# Shaping a minibinder against a Myb/SANT-like domain

A phenylalanine sits in a loop between helices, the one aromatic side chain in a site otherwise made of aliphatic, polar and charged residues. It belongs to our target, a Myb/SANT-like DNA-binding domain-containing protein from oysters (Ostreidae). Every structure and binding effect described here is predicted by computation, not measured.

Target sequence: MDAKKQRKANFSDVEVEVLVDAVGTSYKVLYGKFSPCLTNNMKTITWESVTEKVNAVSLQCTRGVVEVKKKWQDMQYAVKKKEAQRKKNLTQTGGGPSQLPMLKPWEEKVC

Starting binder, 94 residues: DDDDDDEDYEEAVARVRLLIEQLYDKIDRKLRRYARDARSGGGPSPSTRSARLARLRRMQAIVEELRAMVDAGISPKDLDVIYEFLIILQDLLR

The two are predicted to dock like this:
Amino acid sequence: MDAKKQRKANFSDVEVEVLVDAVGTSYKVLYGKFSPCLTNNMKTITWESVTEKVNAVSLQCTRGVVEVKKKWQDMQYAVKKKEAQRKKNLTQTGGGPSQLPMLKPWEEKVC
Amino acid sequence: DDDDDDEDYEEAVARVRLLIEQLYDKIDRKLRRYARDARSGGGPSPSTRSARLARLRRMQAIVEELRAMVDAGISPKDLDVIYEFLIILQDLLR
Repeated sequence: MDAKKQRKANFSDVEVEVLVDAVGTSYKVLYGKFSPCLTNNMKTITWESVTEKVNAVSLQCTRGVVEVKKKWQDMQYAVKKKEAQRKKNLTQTGGGPSQLPMLKPWEEKVC
Repeated sequence: DDDDDDEDYEEAVARVRLLIEQLYDKIDRKLRRYARDARSGGGPSPSTRSARLARLRRMQAIVEELRAMVDAGISPKDLDVIYEFLIILQDLLR
């Protein structure tokens, strides 16, 4: 039963893959530095490009720029948290069976 | 092999200058088209048209500033970032 608001569909695996790829191919602009004003304006346009690429594979809704940026930030925090937990497990006694939990290929690009 | 560094940089500058002018002209043509369409009433909603115009004007201002930076001389690293951004603009303007 779909009585709930439809504005908060989770990102699909395809949307995540496209987001990671689009940020990766735009990395020099997104993380580069010029003057503060020019850098911000270029980044704004670049996030619009990333968002359009995500929307090209989005089947259920149109994603906004703010939503896409937020998803990217959440993914970065999730990877950072995963790395921090892995480091804690390495320092504990009681048998860390593997040295490190494996990151998914796209998670490696996020770091 | 190593005495071509200045020519490689100058070729990169020339590529970037050409792309800047091509994109500037395309942005200008799109801006003129939206101005014409606003008078004739054929096109997207007023709010969508306003948002698209605002984006085009932002792109134009950025391209003008990038042109000035390239004309004043910039590092090869900054030129590379500008080139990547111009490709992003090209894709958006298709």

The binder's second and third helices face the target. Each step mutates the working design, meaning the best binder so far, and is compared with it.

## Step 1: R58K

R58, on binder helix 2, forms a salt bridge with target E48. One would expect the R58K variant to bind about as tightly as the working design, which stays. Lysine gives up the bridge and rests against target I45, perhaps an even trade.

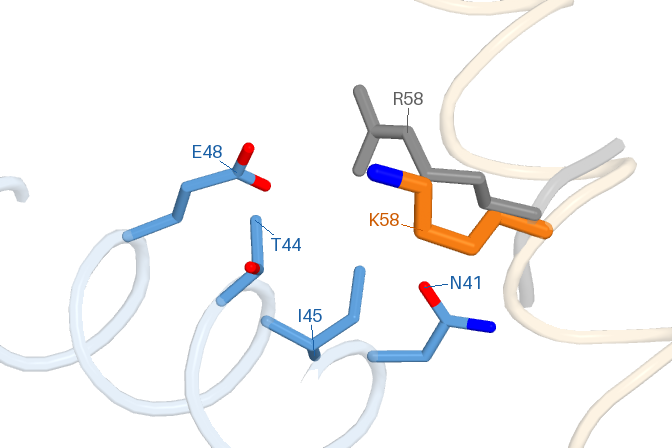
R58K near target N41, T44, I45 and E48, with the old side chain gray, the new orange and target residues blue. Here and below, any dashes link polar atoms that lie close in one sampled model; the text counts only contacts that most of the models share.

## Step 2: I82L

I82, on helix 3, grazes target F34. The predicted effect of I82L on binding is essentially nil, and it is not kept. Leucine, similar in size and greasiness, makes the same glancing contact.

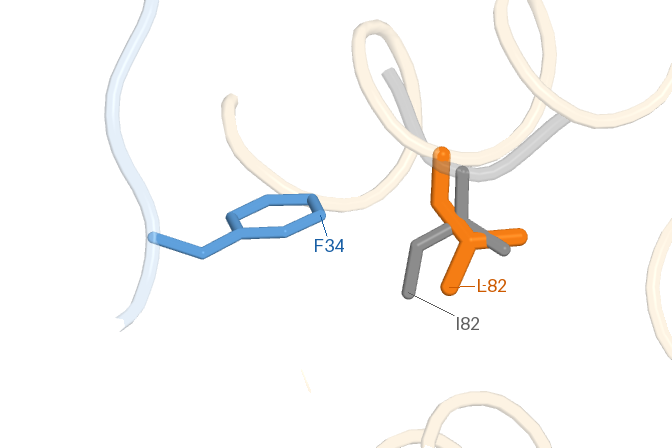
I82L beside target F34.

## Step 3: E65M and D80L

E65, on helix 2, lies against target L38, while D80, on helix 3, packs and forms a salt bridge with target K28. This variant is the weaker predicted binder and is dropped. M65 still meets L38, but L80 has no steady partner. Losing the charge pair may be the cost, though neither mutation is tested alone.

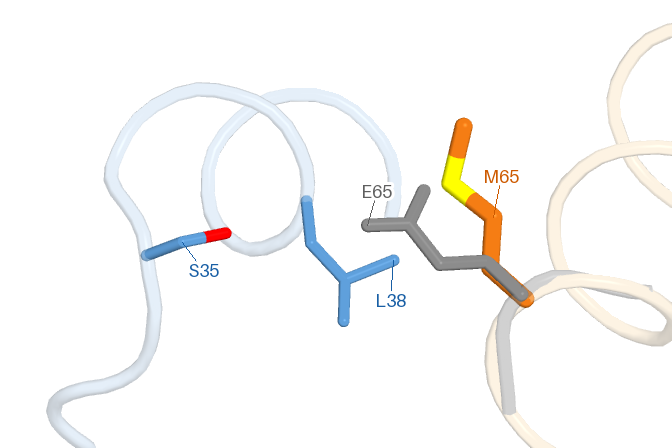
E65M near target S35 and L38.

## Step 4: R58Q and I88H

R58 pairs with target E48, and I88, on helix 3, packs against target S26 and T46. With both mutations, predicted affinity falls, so neither stays. H88 keeps its neighbors, reaches target S49 and hydrogen-bonds to S26. Q58 only brushes target N41 and I45, and binder R55 loses its bridge to target E52. The new hydrogen bond apparently cannot offset the other changes.

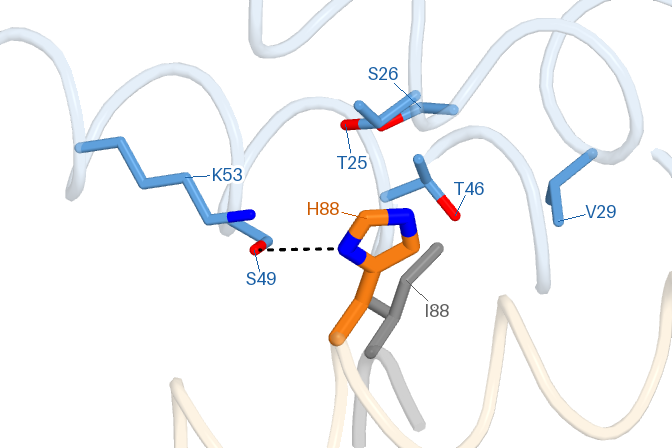
I88H among target T25, S26, V29, T46, S49 and K53.

## Step 5: I62R, D78E and F85L

I62, on helix 2, touches target N41 and M42. On helix 3, D78 meets target F34, and F85 lies on target V29, M42 and I45. Modelled binding is greatly diminished, and the set is rejected. No reliable bound arrangement emerges, so contacts cannot explain it. Adding charge and removing a ring near the hydrophobic center are both plausible causes.

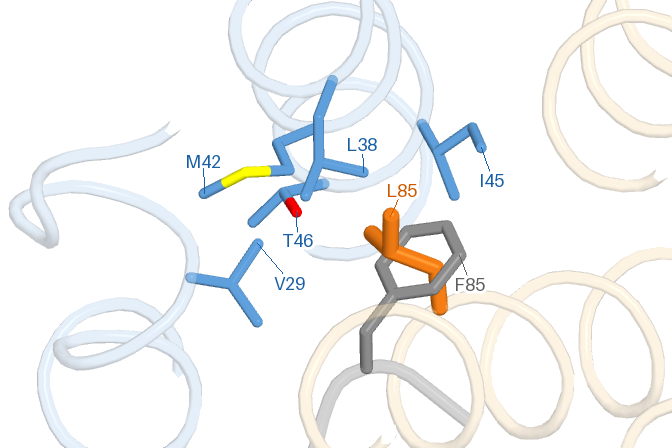
F85L among target V29, L38, M42, I45 and T46.

## Step 6: E64P and R94V

Neither E64, on helix 2, nor R94, at the binder's tail, has a steady target contact. One would expect this variant to bind more tightly, and it becomes the working design. The new residues do not engage the target either, so contacts leave the gain unexplained. Proline usually disrupts helices, making this a poor general recipe.

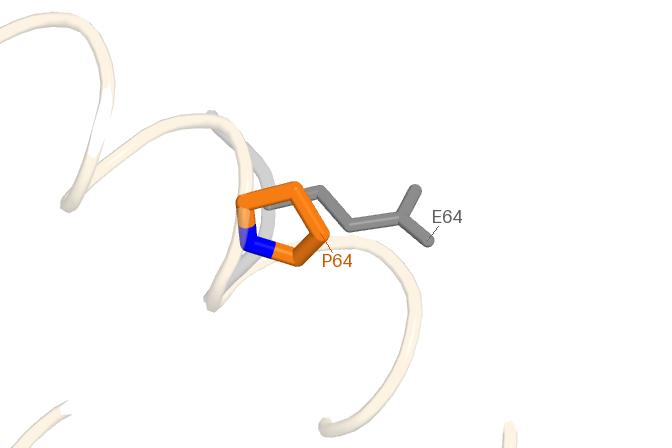
E64P, with no target residue close enough to draw.

## Step 7: V81I

V81, on helix 3, rests on target V29. For V81I, the computed direction of binding is flat, and valine stays. Isoleucine also reaches target K28 and F34, but binder E84 loses K28 and binder I88 loses target S26. The gains and losses may cancel.

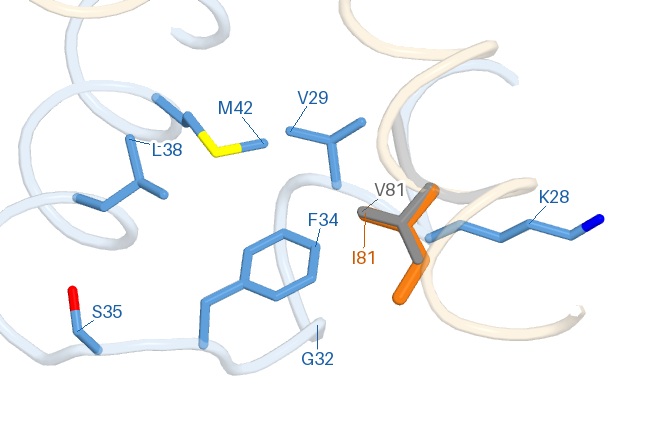
V81I among target K28, V29, G32, F34, S35, L38 and M42.

## Step 8: I88K

I88 sits against target S26, V29 and T46. The I88K variant is by far the weaker predicted binder and is discarded. Lysine hydrogen-bonds to the backbone of target T25 but abandons that packing. This single mutation suggests that the spot suits a compact nonpolar group better than a long, charged one.

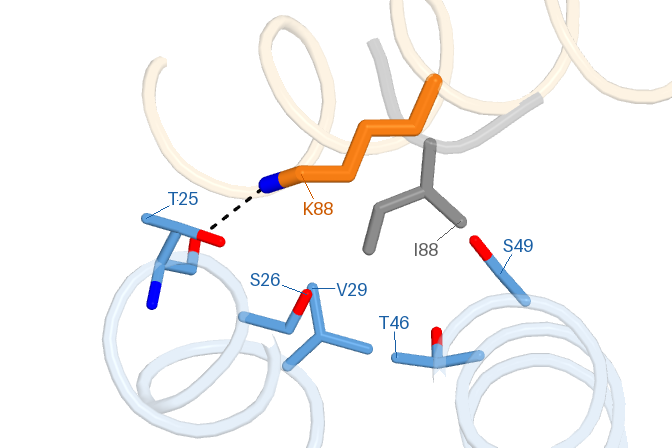
I88K near target T25, S26, V29, T46 and S49.

## Step 9: R29A

Binder R29, on helix 1, has no lasting target contact. Once R29A is in the sequence, predicted affinity is about unchanged, and arginine stays. Alanine makes no contact either, as expected away from the interface.

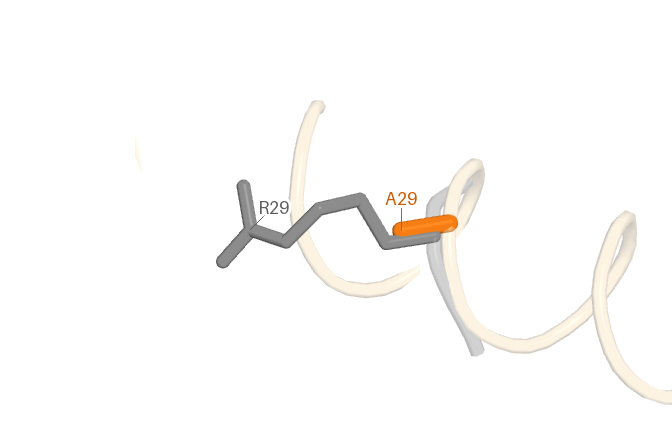
R29A, with no target residue close enough to draw.

## Step 10: R29E and E65R

In the working design, neither R29 nor E65 steadily touches the target. Modelled binding is largely unaffected by reversing both charges, and the pair is not kept. E29 remains uninvolved, while R65 leans on target L38. Charge seems to matter little here, although opposing effects could cancel.

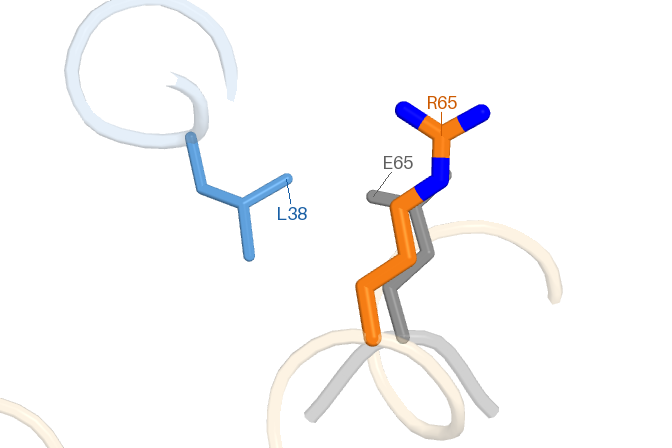
E65R beside target L38.

## Step 11: R39A and L92M

R39, on helix 1, is clear of the target, while L92, on helix 3, touches target S49. One would expect this variant to bind about as tightly, so the working design stands. A39 finds no partner, and flexible M92 spreads across target I45, E48 and S49. Broader contact evidently need not bring a gain.

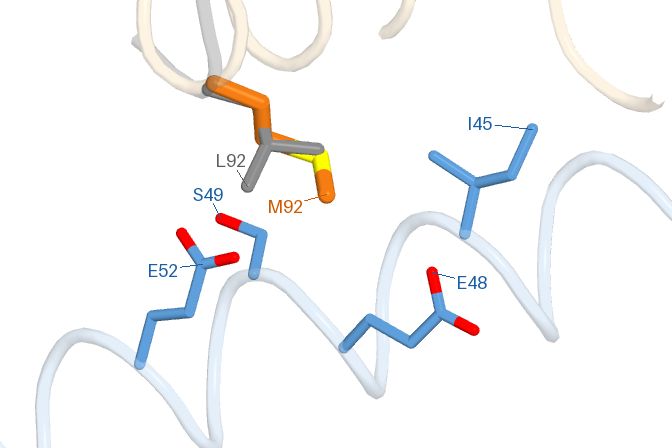
L92M near target I45, E48, S49 and E52.

## Step 12: D78E, E84A and L92M

D78 skims target S35, and L92 touches target S49. E84, on helix 3, packs against target S26, K28 and V29 and hydrogen-bonds to the backbone of the last two. The predicted direction of binding is upward, and all three mutations carry forward.

The longer E78 reaches target F34, A84 retains only K28, and M92 again covers target I45, E48 and S49. Binder R55 loses its bridge to target E48. Alanine may spare the cost of partly burying a charge, but no mutation can be credited alone.

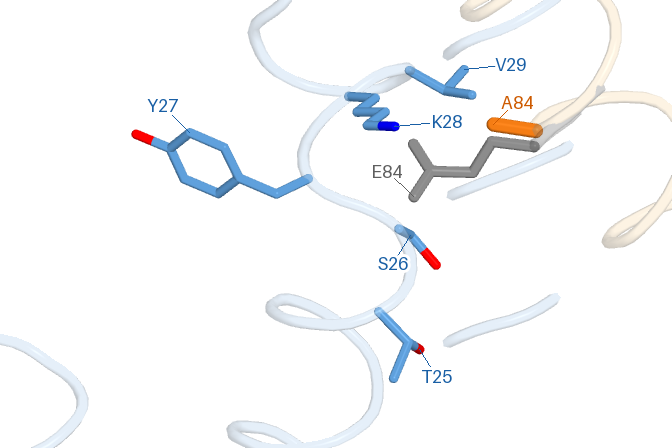
E84A near target T25, S26, Y27, K28 and V29.

## Step 13: M69A, V81I and I87L

M69, on helix 2, covers target F34 and L38. V81 now touches F34, while I87, on helix 3, has no steady partner. The variant is predicted to be neither stronger nor weaker and is set aside. A69 only skims L38, I81 shifts to target V29 and G32, and L87 stays uninvolved. Methionine's bulk appears dispensable in this combination.

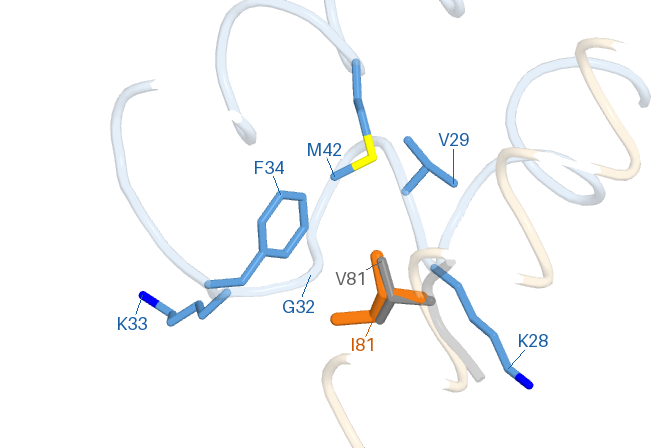
V81I among target K28, V29, G32, K33, F34 and M42.

## Step 14: I82A

I82 now packs against target F34. Once I82A is in the sequence, predicted affinity is higher, and the mutation joins the working design. Alanine still touches F34, although binder M69 loses target L38. Since leucine changed little in step 2, a smaller side chain may let the ring settle more comfortably.

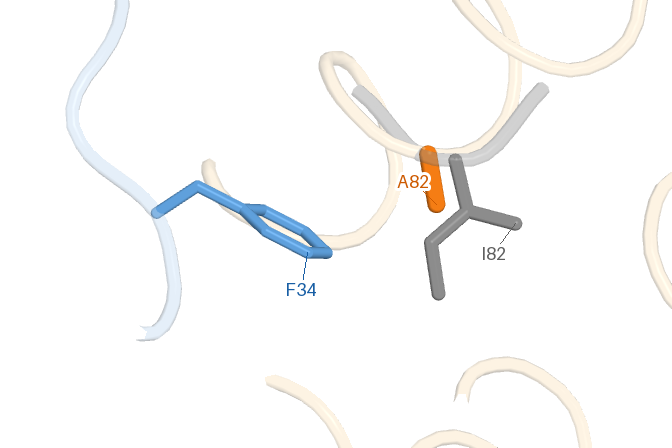
I82A beside target F34.

## Step 15: M69Y, E78V and A84R

M69 contacts target F34 and S35, E78 meets F34, and A84 touches target K28. Modelled binding is diminished, and the trio is dropped. Y69 adds target L38 and a hydrogen bond to S35, and V78 keeps F34. R84, however, puts positive charge beside K28, and repulsion may outweigh those additions.

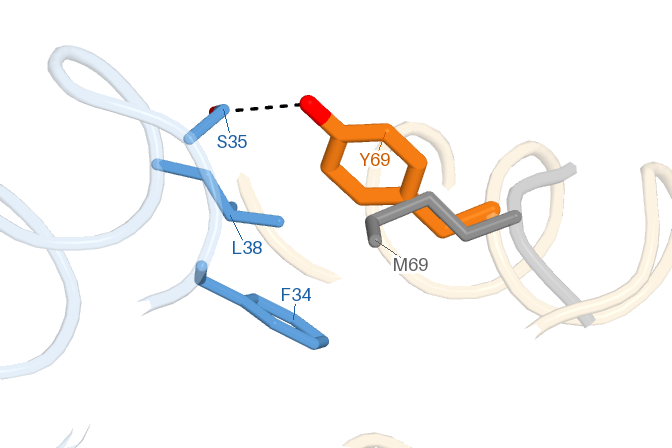
M69Y near target F34, S35 and L38.

## Step 16: A84F and I88L

A84 touches target K28, and I88 sits on target S26, V29 and T46. One would expect this variant to bind much more weakly, so it is rejected. F84 still meets K28, but L88 keeps only T46 and picks up target S49. Binder A82 also loses target F34. A bulky ring, altered branching or both may unseat helix 3.

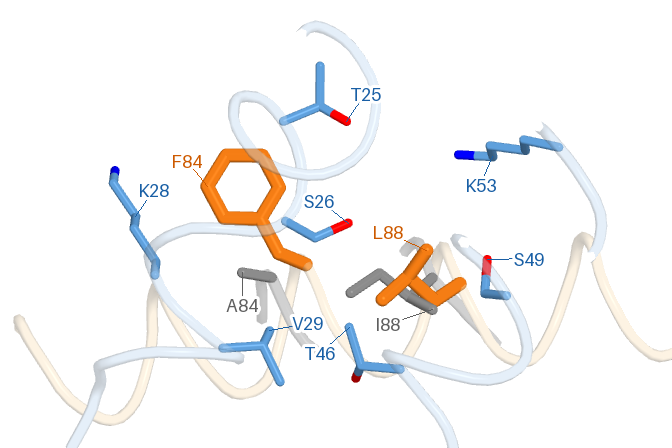
A84F and I88L near target T25, S26, K28, V29, T46, S49 and K53.

## Step 17: D80I, A84Q and I88N

D80 forms a salt bridge with target K28, which A84 also touches, and I88 packs on target S26, V29 and T46. Computed binding moves downward, and nothing is kept. I80 touches K28 without the bridge. Q84 hydrogen-bonds to the target backbone at T25, Y27, K28 and V29, while N88 bonds to S26. These bonds probably fail to repay the lost charge pair and nonpolar packing.

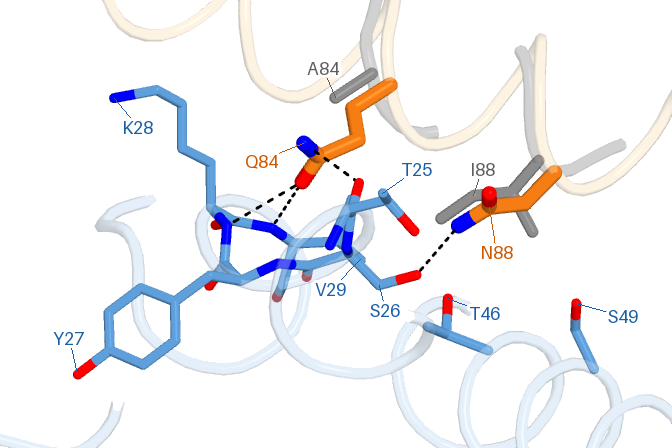
A84Q and I88N near target T25, S26, Y27, K28, V29, T46 and S49.

## Step 18: V81M

V81 rests against target F34. The V81M variant is the weaker predicted binder, so valine remains. Methionine extends across target V29, G32, K33 and F34, but binder A82 loses F34 and binder M69 loses target S35. Isoleucine was tolerated, so the longer chain may crowd this loop.

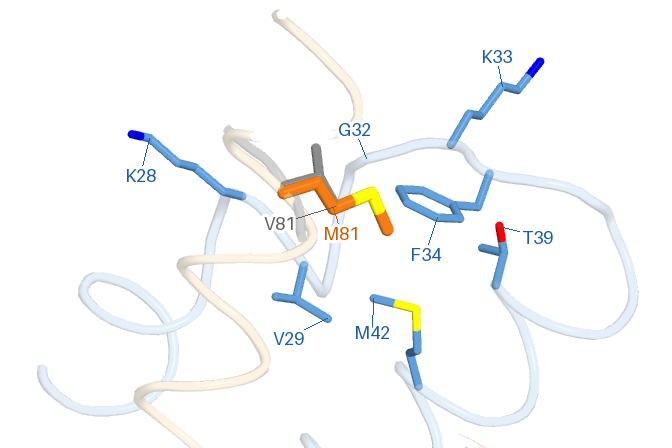
V81M among target K28, V29, G32, K33, F34, T39 and M42.

## Step 19: R55K, E78L and L89I

R55, on helix 2, bridges target E48 and E52. E78 meets target F34, and L89, on helix 3, grazes target I45. With these mutations, predicted affinity is far lower, and they are discarded. K55 holds only E52, while L78 and I89 keep their partners. Binder L66 and A82 both lose F34. The lost bridge and disturbed packing may each contribute.

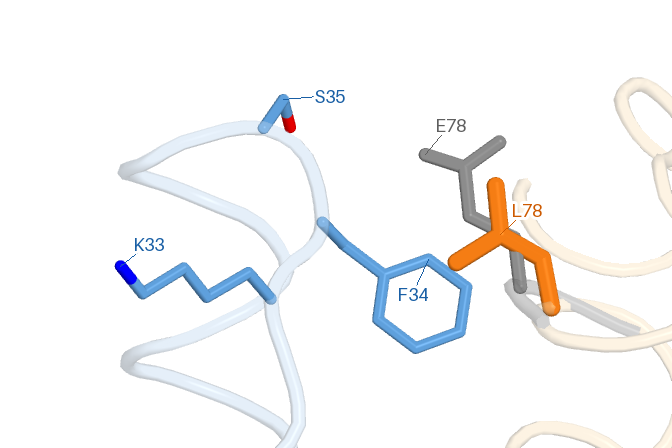
E78L near target K33, F34 and S35.

## What the target wants

The best design comes from step 14 and carries E64P, D78E, I82A, E84A, L92M and R94V. It is predicted to bind far better than the start, with a confidently modelled interface.

Final binder: DDDDDDEDYEEAVARVRLLIEQLYDKIDRKLRRYARDARSGGGPSPSTRSARLARLRRMQAIVPELRAMVDAGISPKELDVAYAFLIILQDMLV

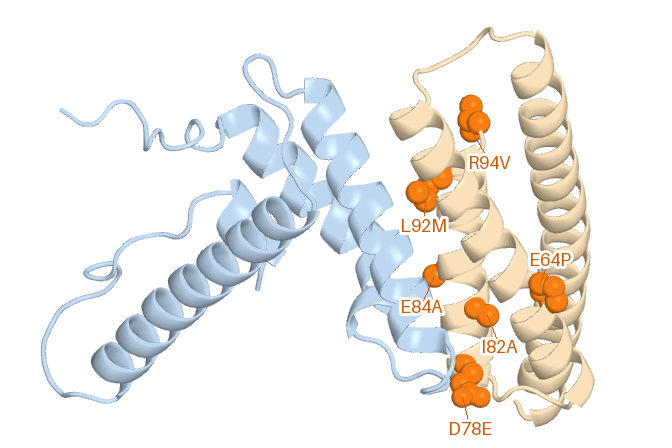
The final complex, with the target pale blue, the binder pale orange and side chains that differ from the start as orange spheres.

The predictions favor a close-fitting, mostly nonpolar center. Binder L66, M69, E78, V81 and A82 surround target F34, with a short branched residue preferred at 81 and alanine at 82. Binder F85 covers target V29, M42 and I45, though it was never mutated alone. Isoleucine at 88 fits target S26, V29 and T46, and every variant replacing it fares worse. Alanine at 84 also looks suitable, on evidence from combined mutations.

Around this center, the favored design pairs opposite charges: binder R55 with target E48 and E52, binder D80 with target K28, and binder D91 with target K53. Binder positions 58 and 65 appear more forgiving.

The predictions argue against lysine at 88 and methionine at 81 and, less directly, against bulk or positive charge at 84 and losing the aspartate at 80. Extra contacts and hydrogen bonds do not by themselves signal a better design.